Shaping a helical minibinder to an acidic surface

How can a binder cover the greasy patches on a pair of helices when charged groups, mostly carboxylates, surround them? Burying hydrocarbon is favorable, but stripping water from an unpaired charge is costly. This is the problem posed by an ABC transporter C-terminal domain-containing protein from Auritidibacter ignavus. All structures and binding effects described here are computed, and none are measured.

Target sequence: MAERPAVGNIWPTLADLGSIERKLEKLNTELTELEEKMVAHDQTDFEGLADLTAQVSGLREEIDTKESRWLELLDAVES

Starting binder, 81 residues: MNAEELEEAIKEVKKEIREAEKDLKDFRDAAKKNGGGDPEEVAEIIGQLLARLISLNKERQELMRQLRARKMEDAAEKLLN

The predicted pose of the binder on its target:
């Protein structure tokens, strides 16, 4: 039965939880600002929108990665 | 909702986000290939797709907040037992 990731991860701590949560707050704020920028952008500027869309997707993937680590830390604290 | 139910809801919202991003890309690609079409119609549809994506991202964040709170509560209960 799988126990944990195979990567050399740092064991969960309260400090690590605080750090990841602060980073997630910043990333989610950046995502909101980028989405607002997309809404305000000239919707017929397909190249500009494609660039903004790529930035949103990259940010969402970074958020997804950090949220997964966050859940790992929360599960370690709970156990 | 318990933690397991919240985790499943978050998985569903993340799936819907991926689908909404794909819909936006697909619509924009189709509009580009067809010479842009009617600018007002294109802007309206893209605006609707963006509104959906923004709403889903807000829902994801709210569910994550609820999950954090539930997991912290569950952890505290386990320490008492």
């Amino acid at each position: 039965m799988a126990e944990r990731p195979a990567v050399g991860n740092i064991w969960p701590t309260l400090a690590d939880l605080g750090s990841i949560e602060r980073k997630l707050e910043k990333l989610n704020t950046e995502l909101t600002e980028l989405e607002e920028k997309m809404v305000a952008h000239d919707q017929t500027d397909f190249e500009g929108l494609a660039d903004l869309t790529a930035q949103v997707s990259g940010l969402r993937e970074e958020i997804d990665t950090k949220e997964s680590r966050w859940l790992e830390l929360l599960d370690a604290v709970e156990s | 909702m318990n933690a397991e139910e919240l985790e499943e809801a978050i998985k569903e919202v993340k799936k819907e986000i991926r689908e909404a991003e794909k819909d936006l890309k697909d619509f924009r690609d189709a509009a580009k290939k067809n010479g842009g079409g009617d600018p007002e119609e294109v802007a309206e549809i893209i605006g609707q797709l963006l509104a959906r994506l923004i709403s889903l991202n807000k829902e994801r964040q709210e569910l994550m907040r609820q999950l954090r709170a539930r997991k912290m509560e569950d952890a505290a209960e386990k320490l008492l037992n």

Each mutant is built on, and compared with, the current lead, which is initially the starting binder. Substitutions are always in the binder.

Given V42A+L50E+R60Q+R68Y, the model would expect diminished binding. In the binder's second helix, Gln60 and Tyr68 give up salt bridges to target Glu67 and Glu21, respectively. Glu50 puts a charge beside target Met38, and Ala42 hardly reaches target Phe46. Any of these could contribute.

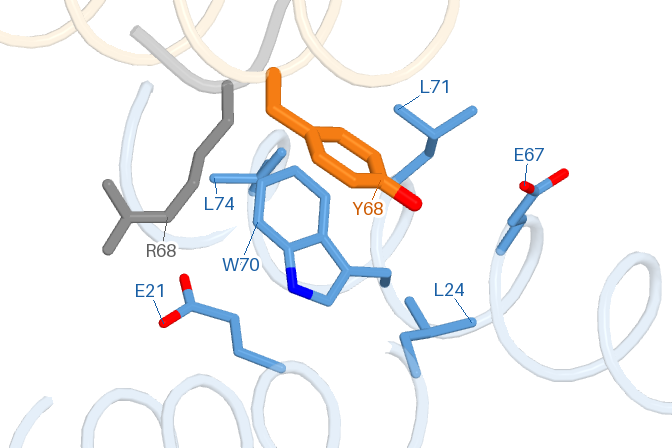
R68Y near target Glu21, Trp70 and Leu74, with the old side chain gray, the new one orange and target residues blue. The close-ups each come from a single predicted structure, whose polar contacts are dashed; some don't hold up in repeat predictions, and the text doesn't count them.

The predicted interface for G36E+R68L is likely worse than that of the current lead. Leu68 touches target Trp70 and Leu71 but cannot pair with target Glu21 as arginine does. Glu36, in the binder's loop, adds acid without finding a stable partner.

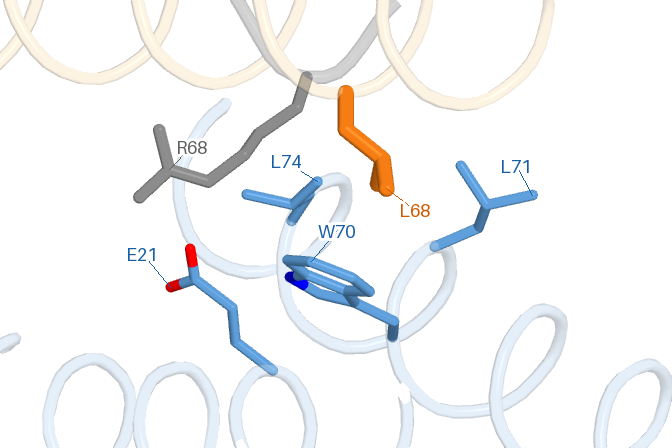
R68L with target Glu21, Trp70 and Leu71.

Here's the takeaway for K14H+K78H: predicted binding deteriorates. Lys14, in the binder's first helix, bridges target Asp64 and Glu67, whereas the shorter, mostly neutral histidine only grazes Asp64. His78's new hydrogen bond to the backbone of target Glu78 apparently does not compensate.

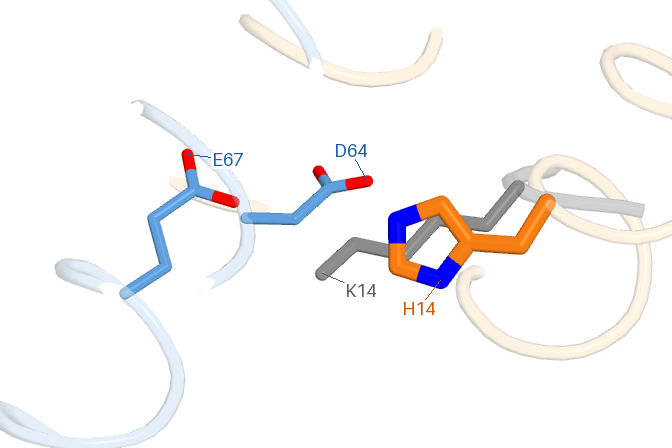
K14H with target Asp64 and Glu67.

The model suggests that A31Y+A43Y+L53R+K71R leaves affinity lower than before. Yet Tyr43 hydrogen-bonds to target Asp42, Arg53 pairs with target Glu35, and Tyr31 and Arg71 keep their predecessors' partners. Binder Leu67 loses target Leu71, but the contacts offer no clear explanation.

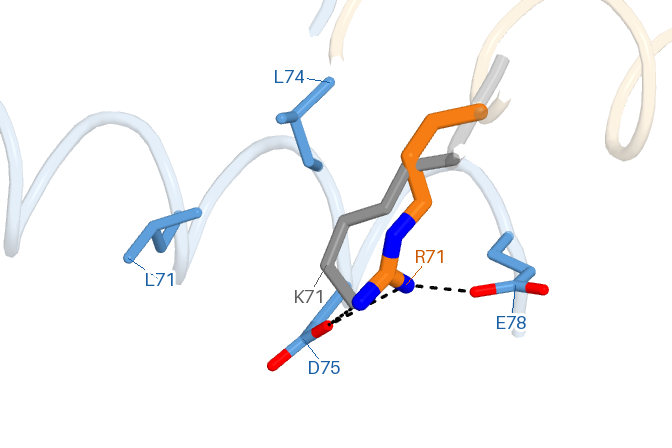
K71R with target Leu74, Asp75 and Glu78.

With K14R+Q61E, the model expects weaker binding. Arg14 keeps the salt bridges and adds a hydrogen bond to target Ser68. Glu61 still lies against target Asn28, so bringing a negative charge to this acidic region is one possible cost.

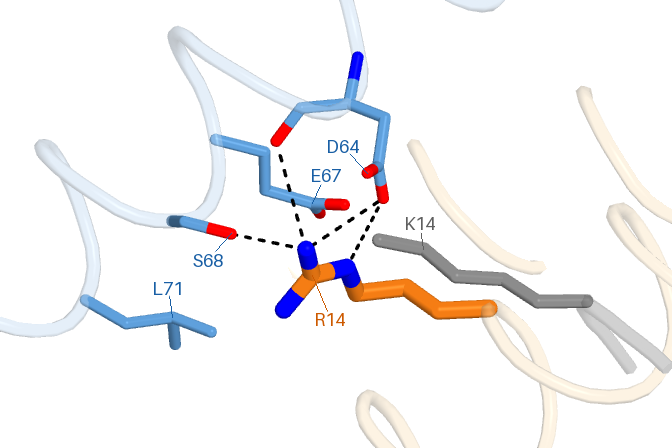
K14R with target Asp64, Glu67 and Ser68.

L50V+K71E likely gives a poorer predicted interface than the current lead. Val50 retains target Met38 and Val39. The charge reversal is the likelier culprit, since it replaces salt bridges to target Asp75 and Glu78 with an acid close to Glu78.

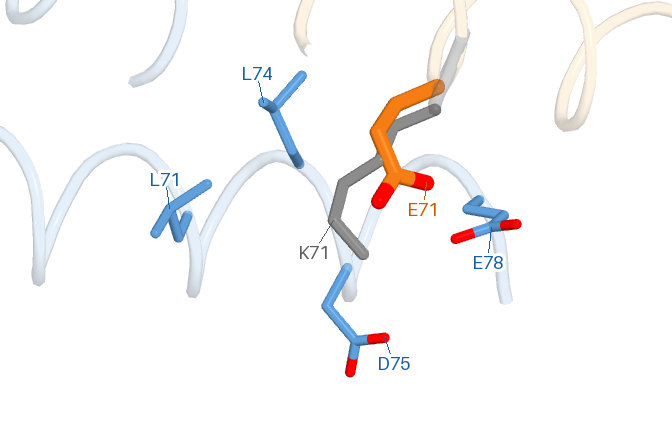
K71E with target Asp75 and Glu78.

For E21D+R68K, the takeaway is a drop in predicted binding. Both substitutions conserve charge, and Lys68 still pairs with target Glu21. The shorter Asp21, however, loses the salt bridge to target Arg60, suggesting that reach matters as well as charge.

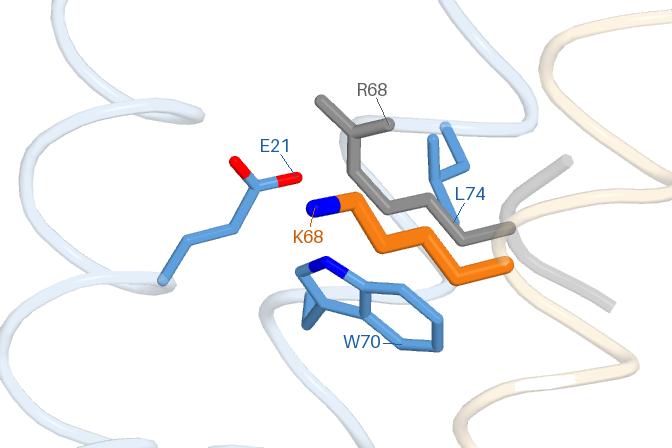
R68K with target Glu21 and Trp70.

The model suggests that A43L+L50M leaves affinity about where it was. Leu43 extends from target Gln43 to Thr44 and Phe46, while Met50 keeps target Met38 but loses Val39. Gain and loss may cancel, and the starting binder remains the current lead.

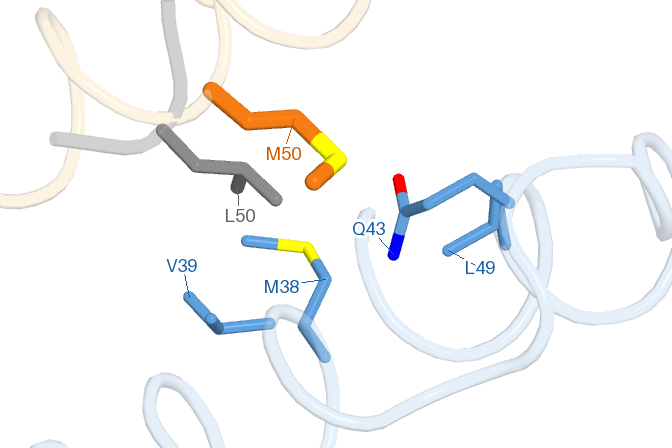
L50M with target Met38 and Val39.

Given I10V+Q61I, the model would expect improved binding, and this mutant becomes the current lead. Position 10 has no lasting target contact before or after. Ile61 rests against target Asn28 as glutamine did, perhaps at a lower cost in shed water. Nearby, binder Arg65 and Arg68 gain salt bridges to target Glu25, which may also help.

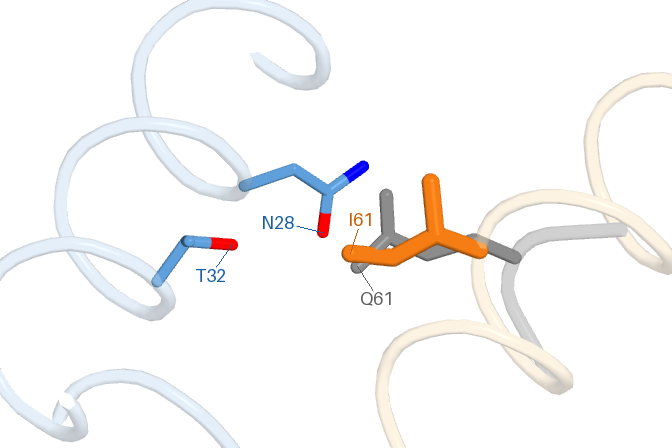
Q61I with target Asn28 and Thr32.

The predicted interface for N57D+M64W is likely better than that of the current lead, so both substitutions carry forward. Met64 touches only target Glu67 at this stage, whereas tryptophan also covers target Leu24, Trp70 and Leu71, plausibly burying more hydrophobic surface. Asp57 trades a hydrogen bond to target Glu35 for a salt bridge to target Arg60, despite the like charge of Glu35.

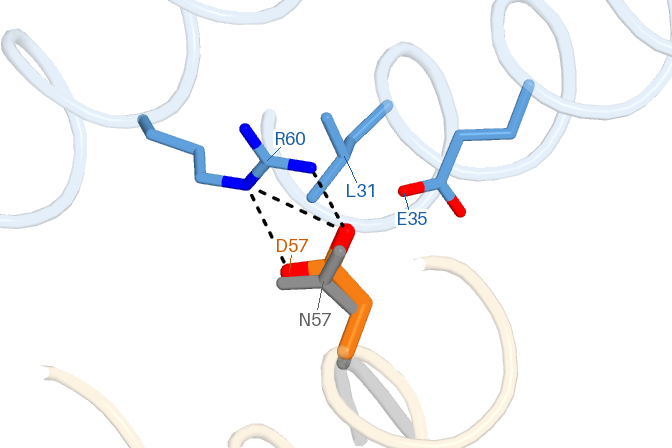
N57D with target Leu31, Glu35 and Arg60.

Here's the takeaway for L53F+A75P: predicted binding deteriorates sharply. Phe53 reaches target Met38, but Pro75 loses alanine's contacts with target Leu74 and Glu78. Proline lacks the backbone NH that a helix needs, so distortion is a reasonable suspicion. Binder Trp64 and Lys71 also lose target Leu71.

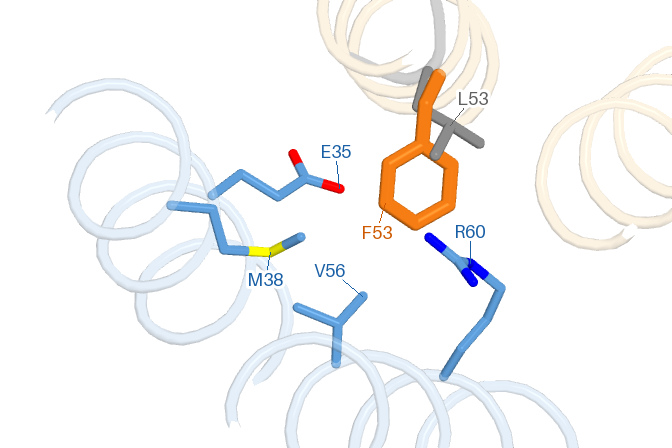
L53F with target Glu35, Met38 and Arg60.

The model suggests that A31K+K32R+A43L+L79Q leaves affinity essentially unchanged, so none is kept. Arg32 and Leu43 preserve contacts with target Phe46 and Gln43, respectively. Lys31 finds no partner and Gln79 loosens from target Val77, hinting that these edge positions are tolerant.

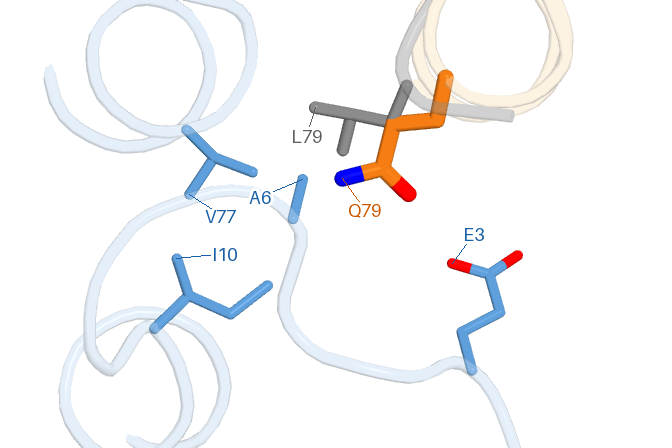
L79Q with target Ala6, Ile10 and Val77.

With L24V+P39K+I54R+R65K, the model expects unaltered binding, and the current lead stays. Arg54 turns a packing contact with target Glu35 into a salt bridge, but Lys65 drops the bridge to target Glu25, possibly an even trade. Lys39 reaches target Thr44, and position 24 remains out of contact.

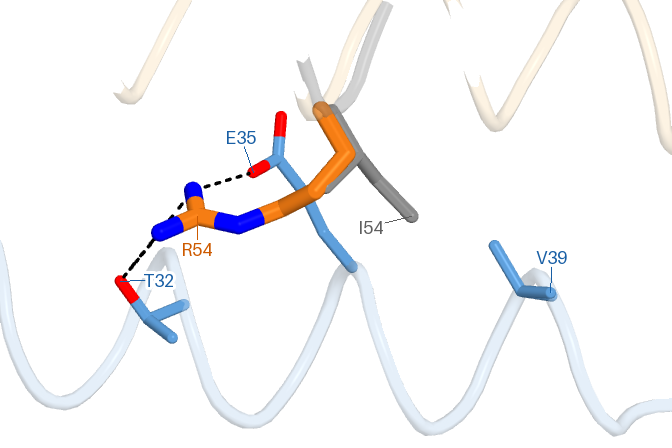
I54R with target Thr32 and Glu35.

The predicted interface for K14H+L50S+I54Y+R60L is likely far worse than that of the current lead. His14 and Leu60 both forfeit salt bridges to target Asp64 and Glu67, probably leaving those acids poorly compensated. Small, polar Ser50 also abandons target Met38, while Tyr54 stays against target Glu35.

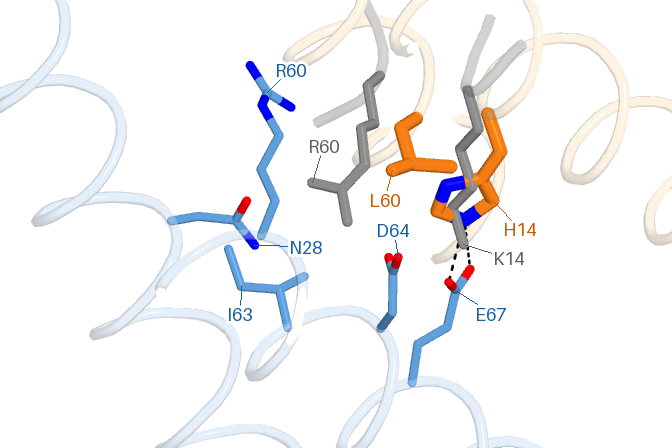
K14H and R60L with target Asp64 and Glu67.

For R28K+A31T, the takeaway is that predicted binding holds steady, and neither is adopted. Lys28 loses arginine's contacts with target Phe46 and Leu49 and its hydrogen bond to target Thr53. Thr31 sits closer against Phe46, which may offset this.

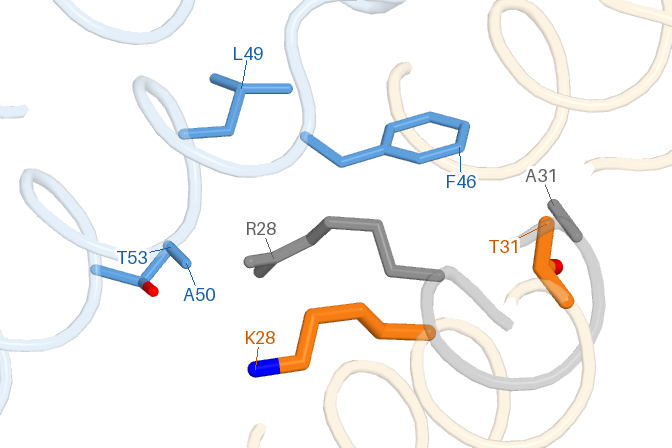
R28K and A31T with target Phe46, Leu49 and Thr53.

The model suggests that A43R+I46S+K58Q+W64F leaves affinity higher than before, making this the current lead. Ser46 converts packing against target Gln43 into a hydrogen bond, and Gln58 bonds to target Thr32 where lysine had no partner. Phe64 keeps target Leu24, Glu67 and Leu71 but releases Trp70, and Arg43 only brushes Gln43. The new hydrogen bonds are plausible contributors, though no substitution is tested alone.

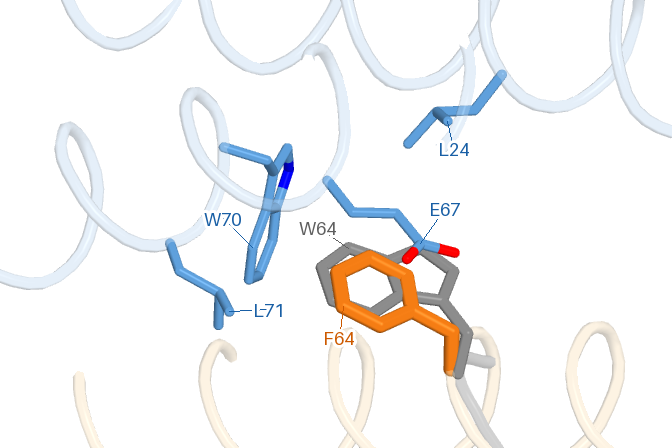
W64F with target Leu24, Glu67, Trp70 and Leu71.

Given I54Y+R60H, the model would expect much the same binding, so neither is kept. Tyr54 spreads from target Glu35 to Thr32 and hydrogen-bonds to target Glu36. This may balance His60, which reduces the salt bridge with target Glu67 to a hydrogen bond.

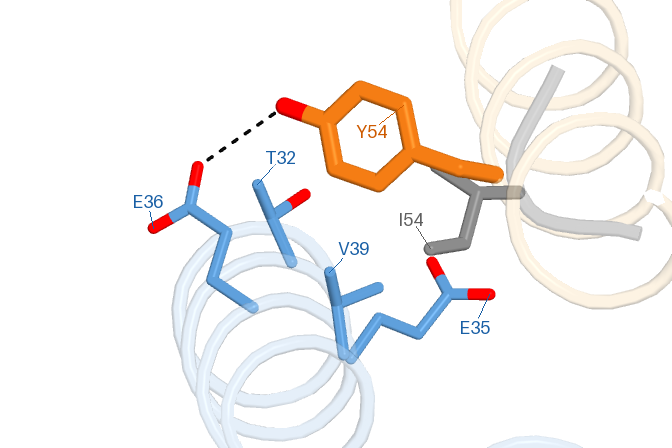
I54Y with target Thr32, Glu35 and Glu36.

The best design overall is therefore I10V+A43R+I46S+N57D+K58Q+Q61I+M64F. Its modelled interface is confident, and its predicted binding is far better than that of the starting binder.

Final sequence: MNAEELEEAVKEVKKEIREAEKDLKDFRDAAKKNGGGDPEEVREISGQLLARLISLDQERIELFRQLRARKMEDAAEKLLN

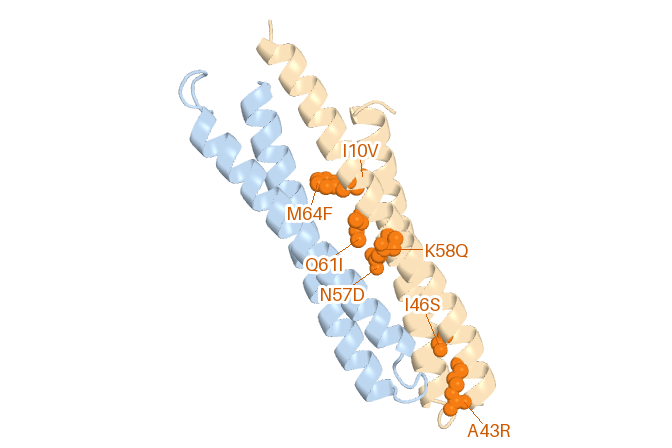
The final complex, with the target pale blue, the binder pale orange and side chains that differ from the start as orange spheres.

For this target, the predictions favor a hydrophobic core bordered by well-placed charges, although grouped substitutions make each position's share an inference. On the binder, they favor an aromatic at 64 over target Leu24 and Leu71, isoleucine at 61, and leucine or methionine at 50 against target Met38. Around these sit Lys14 and Arg60 facing target Asp64 and Glu67, Arg65 and Arg68 pairing with target Glu25, and Lys71 lying along target Trp70 and Leu74. The binder's acids Glu21 and Asp57 reach target Arg60, while Ser46 and Gln58 offer hydrogen bonds to target Gln43 and Thr32. Positions 31, 43 and 54 appear more permissive.

The predictions argue against acids at binder positions 50, 61 and 71, shortening Glu21, replacing Lys14 or Arg68, and putting proline in the helix at 75. They also caution that extra contacts alone do not guarantee a better design.